The target is a PKD domain-containing protein from Geodermatophilaceae.

Target sequence: MFSYFERLPLPQLTTQHQPPGNGLSGLPVIFYTESPTTQTFTVDIRGFSVVIEATAEQFTWHTGDPTGQLVTTDPGLPYPDQTIEHSYRSGTYTAYLTVTWGATFTVDGSAAADVPGTTTTDGPPVTFDVLQARPVLTNSYD

Starting minibinder sequence: MKKIERYELIVDDLELPEAFEMYEMLKSNGTLEYFAGEDAISVTPIDYKISKDGKSLILIYDVEVD

Predicted starting complex, target first:
């Protein structure tokens, strides 16, 4: 089963971030994906109808900075319900998401069984700047 | 006698939707760490505004000077 699972066209999940354009040093960037985390495939194997259900089990968020990566079991949530945040210094960063997939299968509508092993997909990179605010003295008070 | 200095922290080169979302997230966060080289300075803005052209976010904070 793993060889059939491994060859399936599993989706490459997108990295979404907030703020959606540039970030700000000192304000954590929010990561999430709205891409589907479950995918079902039907294949014919020697006259049997095999249904494979792939599920995202682990999310590895490559941050593109010295931290390297964040590992979660959830796909994140956007503001204001965010669960995944990362703080950057000012600079330009490229982030992407590696998903670890597990699967179950049925043969001609049998009870589901686990596919032994996992496989991974890498999503497309996203590049963004993290800006630095600049201070300007405007007034002095006694 | 203590003195108060008022500063603007200015974030330029934004698009209007970006500035608005950044403003909302900053209000929720409450503080901003500003980096001066290796030093981190925590500021708590007392006010926020977006420039008329929508391309800058301005945070206003005060510093007590001895």
């Amino acid at each position: 089963m793993f060889s059939y699972f491994e060859r399936l066209p599993l989706p490459q999940l997108t990295t979404q971030h907030q703020p959606p354009g540039n970030g700000l040093s000192g304000l954590p960037v929010i990561f999430y994906t709205e891409s589907p985390t479950t995918q079902t495939f039907t294949v014919d194997i020697r006259g049997f109808s095999v249904v494979i259900e792939a599920t995202a089990e682990q999310f590895t968020w490559h941050t593109g900075d010295p931290t390297g990566q964040l590992v979660t079991t959830d796909p994140g949530l956007p503001y204001p319900d965010q669960t995944i945040e990362h703080s950057y210094r000012s600079g330009t960063y490229t982030a992407y998401l590696t998903v670890t997939w597990g699967a179950t299968f049925t043969v001609d509508g049998s009870a589901a069984a686990d596919v032994p092993g996992t496989t991974t997909t890498d999503g497309p990179p996203v590049t963004f700047d993290v800006l630095q605010a600049r201070p300007v003295l405007t007034n002095s008070y006694d | 006698m203590k003195k108060i200095e008022r500063y603007e922290l200015i974030v330029d080169d934004l698009e209007l939707p970006e500035a608005f979302e950044m403003y909302e997230m900053l209000k929720s966060n409450g503080t901003l760490e500003y980096f001066a080289g290796e030093d981190a300075i925590s500021v708590t803005p007392i006010d926020y505004k977006i420039s008329k052209d929508g391309k800058s976010l301005i945070l206003i904070y005060d510093v007590e000077v001895d």

All structures and outcomes described here are computed predictions, and none has been checked by experiment.

The starting design is the first template, the design that is mutated and used for comparison. How does Met25Gln + Ser56Thr compare with it?

Result: The candidate ranks about the same, so the template stays. In the binder's first helix, Met25 lies against target Gln18, Pro19, Leu27, Ile30 and Tyr79. The more polar glutamine keeps only Leu27 and Tyr79, though new contacts elsewhere may compensate. Position 56 makes no lasting target contact with either side chain.

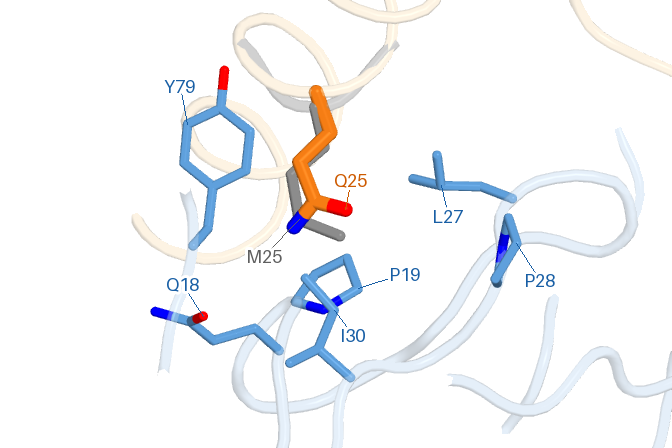
Met25Gln, with the old side chain in gray, the new one in orange, and target residues including Leu27, Ile30 and Tyr79 in blue. In every panel, a dashed line is a polar contact in that particular model; the text follows the consensus of the predictions, so the two can differ.

What does Ile10Asp + Asp12Ile do in the binder's first strand?

Result: It is predicted to weaken binding greatly, and no reliable complex emerges. In the template, Ile10 pairs its backbone with target Arg134 and rests against Arg134 and Val136, while Asp12 forms a salt bridge with Arg134. The swap probably spoils both the nonpolar packing and the placement of the charge.

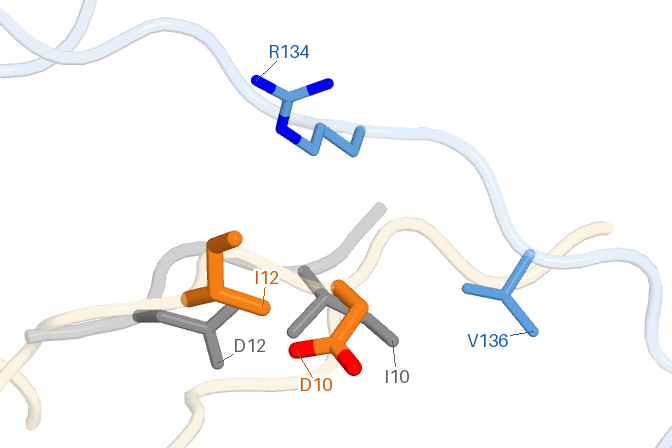
Ile10Asp + Asp12Ile beside target Arg134 and Val136.

How does Leu14Met + Leu26Tyr fare?

Result: The ranking hardly moves, and the template is kept. Met14, in a binder loop, reaches target Leu131, which the leucine only grazes. In the first helix, Tyr26 stays against target Leu24 and trades contact with Leu27 for a hydrogen bond to the Asn22 backbone. The binder shifts position, with gains and losses that appear to cancel.

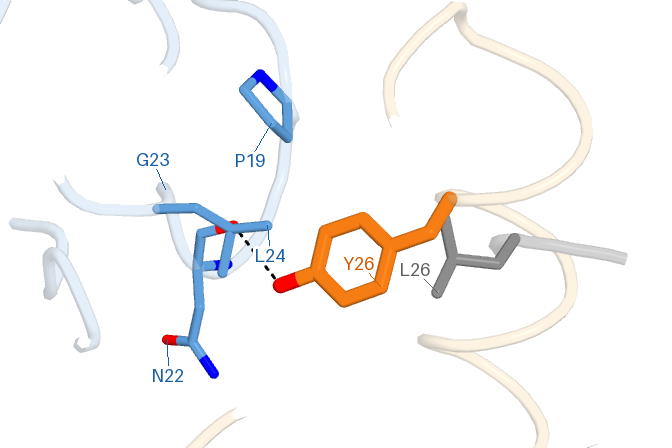
Leu26Tyr near target Asn22 and Leu24, with the old binder overlaid on the new pose.

What follows from Phe35Glu in the binder's second helix?

Result: It is predicted to be harmless, but brings no gain and is not adopted. Phe35 leans on target Arg89, whereas glutamate forms a salt bridge with it and adds hydrogen bonds to target Ser25 and Ser90. The cost of taking a charge out of water, along with contacts lost elsewhere, may offset these bonds.

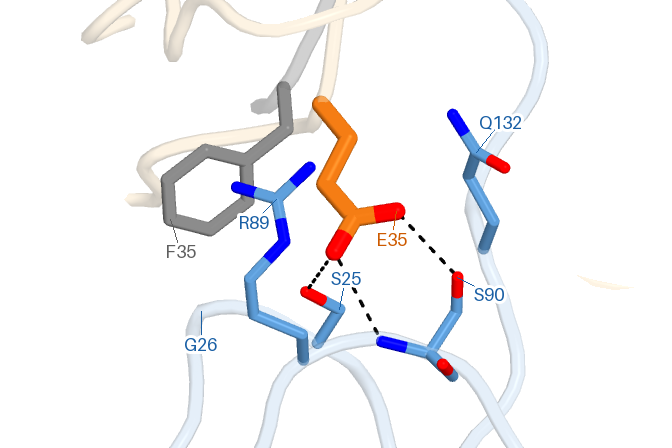
Phe35Glu among target Ser25, Arg89, Ser90 and Gln132.

Does Ile4Asn, early in the first strand, change the ranking?

Result: Not appreciably, and the template stands. Both residues lie against target Tyr141 and pair with its backbone. Backbone hydrogen bonds need no particular side chain, which may explain the tolerance.

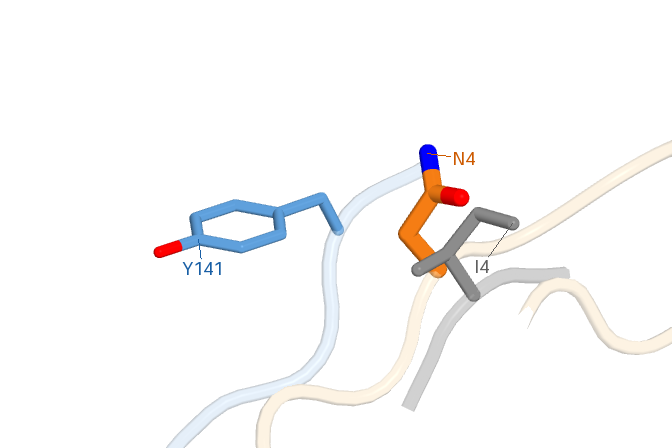
Ile4Asn next to target Tyr141.

What is the effect of Val11Leu + Glu21Leu?

Result: The pair is expected to hurt. On the binder's strand, Val11 fits among target Leu24, Leu131 and Ala133, and the larger leucine loses Ala133. In the first helix, Leu21 reaches target Tyr79 but gives up the glutamate's hydrogen bond to Gln18 and its contact with Pro20. Either mutation could be responsible.

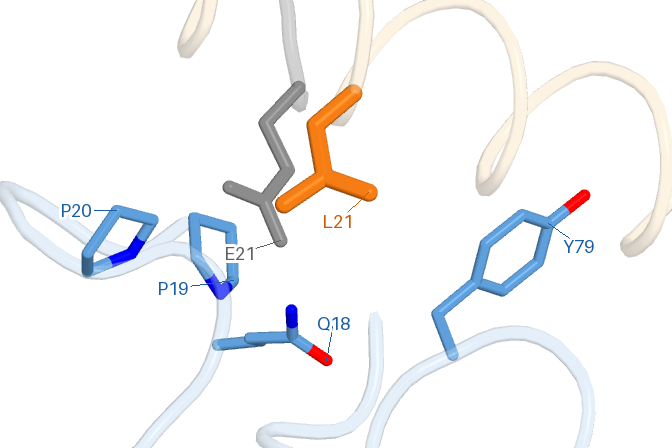
Glu21Leu with target Gln18, Pro19, Pro20 and Tyr79.

Where does Ile10Glu + Asp12Glu rank?

Result: It ranks far worse, and the binder cannot be placed with confidence. Position 12 keeps its negative charge, so suspicion falls on replacing Ile10, a nonpolar, strand-favoring residue beside target Val136. The longer side chain at position 12 may also be a poorer match for target Arg134.

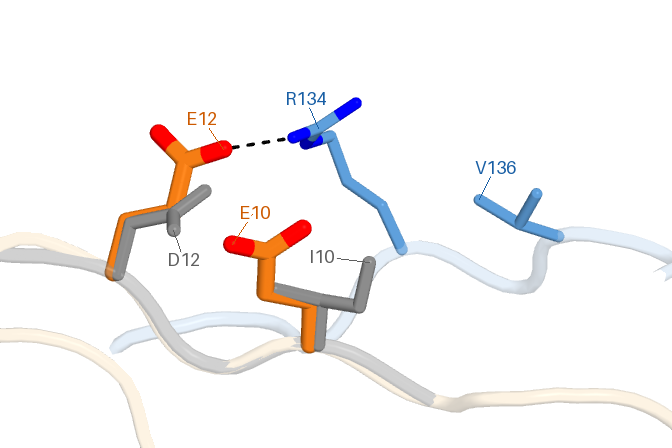
Ile10Glu + Asp12Glu beside target Arg134 and Val136.

What happens with Lys3Val + Arg6Tyr?

Result: Binding is predicted to weaken. Arg6 makes backbone hydrogen bonds with target Thr138 and Asn139, while Tyr6 retains only contact with target Tyr141. Binder Ile4 also loses its pairing with Tyr141, suggesting that this end of the strand peels away. Position 3 has little target contact before or after.

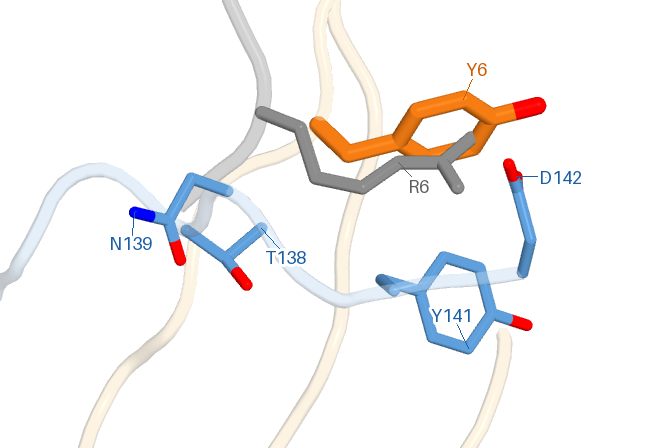
Arg6Tyr alongside target Thr138, Asn139 and Tyr141.

How does the template respond to Leu9Tyr + Leu32Phe?

Result: The candidate ranks worse. On the strand, Tyr9 keeps the leucine's contacts with target Ala133 and Pro135, adds Arg134, and hydrogen-bonds to the Ala133 backbone. In the second helix, Phe32 exchanges target Leu27 for Ser25. These contacts do not readily explain the decline, though binder Val11 parting from target Leu131 hints that the rings disturb nearby packing.

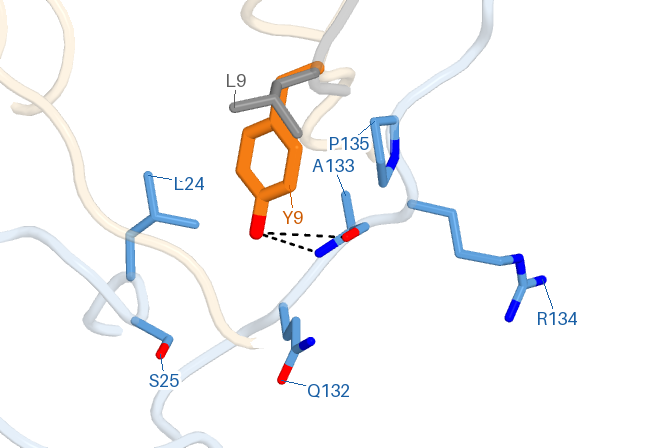
Leu9Tyr near target Ala133, Arg134 and Pro135.

What is predicted for Ile10Glu + Met22Tyr?

Result: The pair is predicted to be very harmful, leaving no dependable model of the complex. In the template's first helix, Met22 nestles against target Pro19, Gly23 and Leu24, where a rigid ring may not fit. However, this candidate shares an acidic residue at position 10 with the two earlier ones that rank far worse, so the loss of Ile10 could be enough on its own.

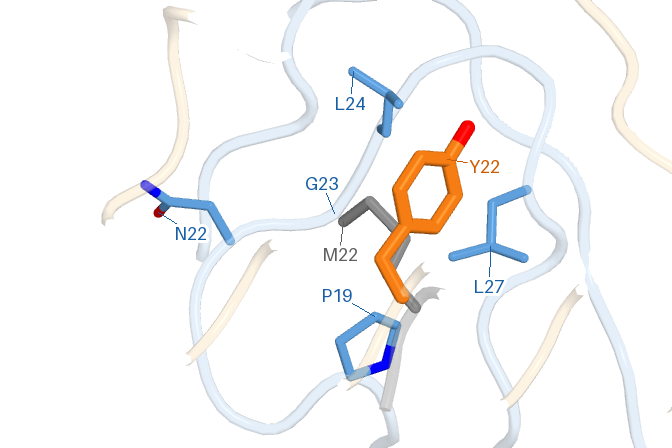
Met22Tyr among target Pro19, Gly23, Leu24 and Leu27.

What comes of Lys3Arg + Asn29Met?

Result: The pair is predicted to be neutral and is not carried forward. Position 3 still only brushes target Tyr141 and Asp142. Met29, in a loop, gains packing and a backbone hydrogen bond with target Tyr79, but binder Glu18 loses contacts with target Gly21 and the Asn22 backbone, perhaps evening the balance.

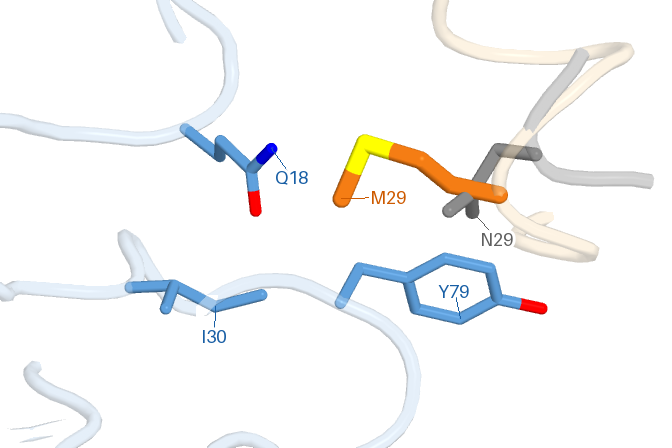
Asn29Met near target Gln18, Ile30 and Tyr79, with the old binder overlaid on the new pose.

How does Tyr7Gln + Val11Phe compare with the template?

Result: It ranks far worse, with no trustworthy placement on the target. Both positions lie on the binder's first strand, where Tyr7 covers target Val136 and Leu137 and Val11 sits among target Leu24, Leu131 and Ala133. Glutamine offers less nonpolar surface, and phenylalanine may overfill the valine's space, but the two effects cannot be separated.

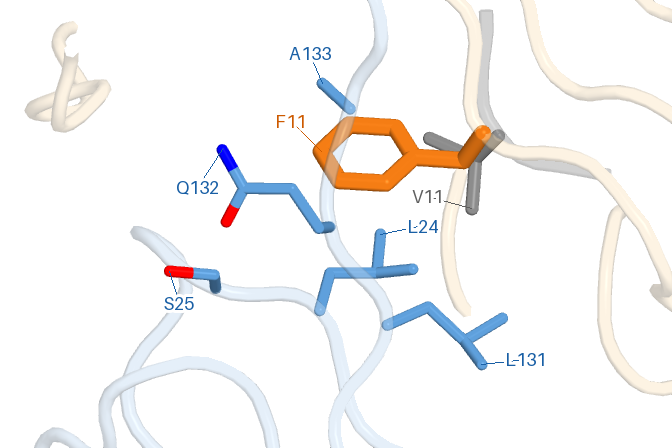
Val11Phe beside target Leu24, Leu131 and Ala133.

What does Glu33Asp + Tyr34Gln do in the second helix?

Result: It is expected to help, and the candidate becomes the template. Tyr34 rests on target Pro135, whereas Gln34 lies against target Gly26 and hydrogen-bonds to its backbone, a natural partner for an amide. Binder Tyr7 takes up contact with Pro135, and binder Phe35 reaches target Leu24 and Gly26, although some strand contacts are lost. Position 33 goes from marginal contact to nothing lasting, so Gln34 is the likelier contributor, but it is not tested alone.

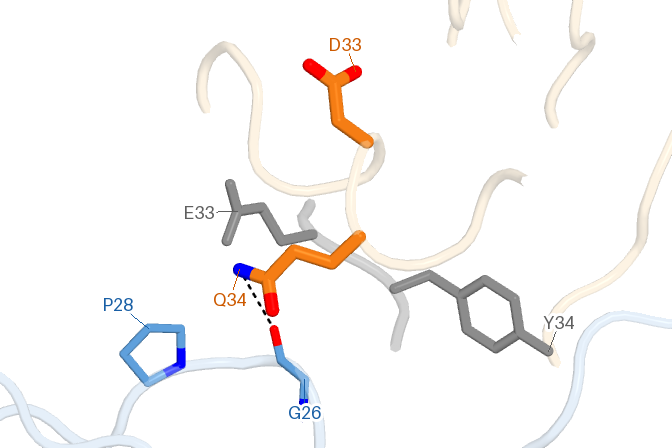
Glu33Asp + Tyr34Gln near target Gly26 and Pro28, with the old binder overlaid on the new pose.

On this template, what is the effect of Glu5Arg + Tyr61Trp?

Result: The pair is predicted to weaken binding and is set aside. Position 5, on the first strand, touches target Leu137 with either charge. On the third strand, Tyr61 grazes target Pro135 and tryptophan makes no stable contact. These small local changes explain little, but binder Tyr7 loses target Val136 and binder Leu9 loses target Ala133, so the paired strand may sit less well.

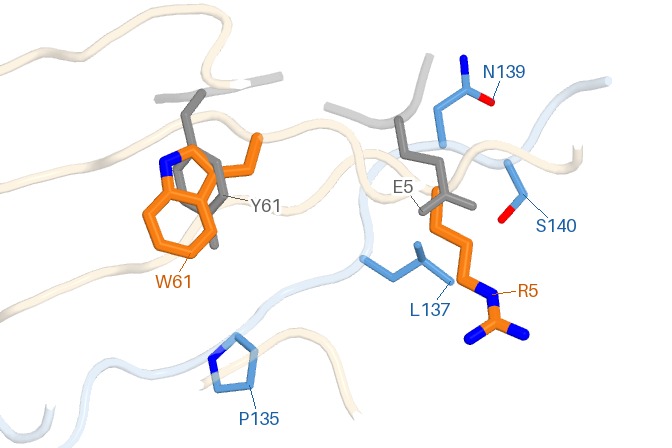
Glu5Arg + Tyr61Trp with target Pro135, Leu137, Asn139 and Ser140.

How does Tyr7Trp + Glu21Phe fare?

Result: The candidate ranks better and takes over as the template. Trp7 lays a larger ring on the same target residues as tyrosine: Pro135, Val136 and Leu137. Phe21 gives up the hydrogen bond to target Gln18 and the contact with Pro20, but fits against Gln18, Pro19, Ile30 and Tyr79, while binder Met25 withdraws from Gln18 and Pro19. Fuller coverage of two largely nonpolar patches plausibly explains the gain, though neither mutation can be credited alone.

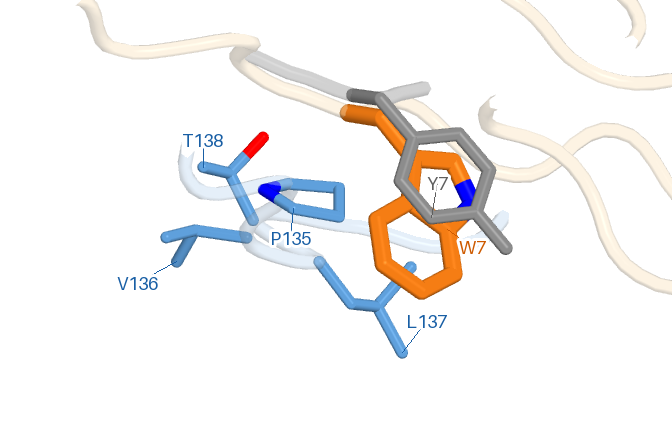
Tyr7Trp against target Pro135, Val136 and Leu137.

What happens when Met25Gln is made alone on this template?

Result: It is predicted to strengthen binding and is kept. Met25 here touches target Leu27, Pro28 and Ile30, while Gln25 touches Leu27 and Tyr79. The same mutation, paired with Ser56Thr, makes no difference to the rank of the starting design. Perhaps with binder Phe21 covering target Gln18 and Pro19, methionine is less useful and a polar side chain suits the remaining space, though the contacts alone do not settle this.

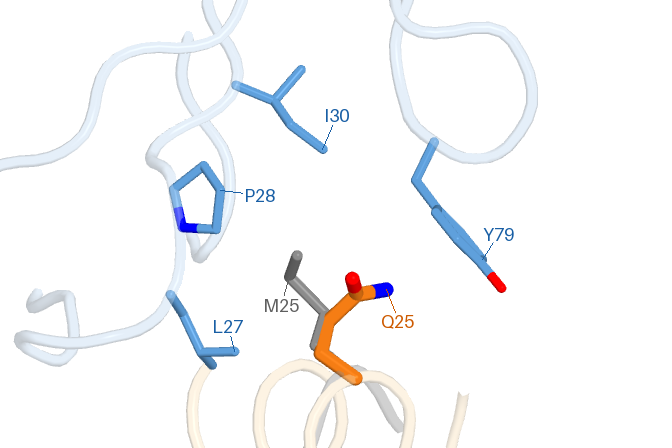
Met25Gln among target Leu27, Pro28, Ile30 and Tyr79.

This last candidate is the best overall. It carries Tyr7Trp + Glu21Phe + Met25Gln + Glu33Asp + Tyr34Gln, ranks far better than the starting design, and has a confidently predicted interface.

Final minibinder sequence: MKKIERWELIVDDLELPEAFFMYEQLKSNGTLDQFAGEDAISVTPIDYKISKDGKSLILIYDVEVD

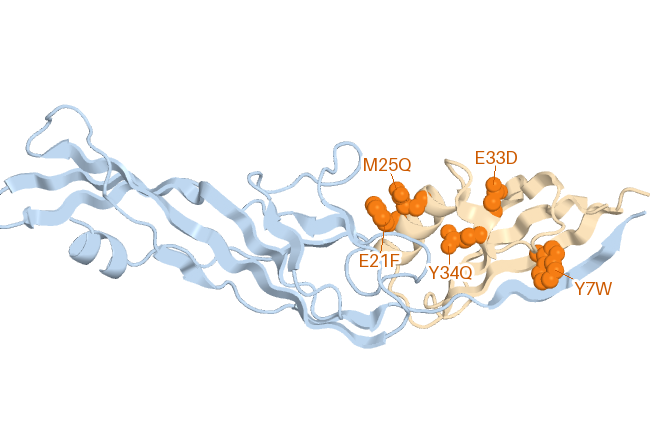
The final complex, with the target in pale blue, the binder in pale orange, and the side chains that differ from the start as orange spheres.

The predictions favor a binder strand whose backbone, at positions 4, 6, 8 and 10, pairs with the target from Arg134 to Tyr141. Along it, they favor a large aromatic residue at 7, leucine at 9, isoleucine at 10, compact valine at 11, and aspartate at 12 facing target Arg134. Position 4 accepts either isoleucine or asparagine.

In the helices, the predictions favor nonpolar side chains at binder positions 21, 22 and 26, covering target Pro19, Leu24, Leu27 and Tyr79, although tyrosine is tolerated at 26. With phenylalanine at 21, glutamine is preferred to methionine at 25, and a glutamine at 34 offers a hydrogen bond to the backbone of target Gly26.

The predictions argue most strongly against acidic residues at binder position 10 and against Tyr7Gln + Val11Phe. Leucine at 11 or 21, aromatic rings at 6, 9, 22 or 32, and Glu5Arg + Tyr61Trp also call for caution, though each of these mutations is seen only in a pair. Extra hydrogen bonds or salt bridges do not by themselves raise the ranking, and the favored designs keep the strand paired while adjusting the fit around it.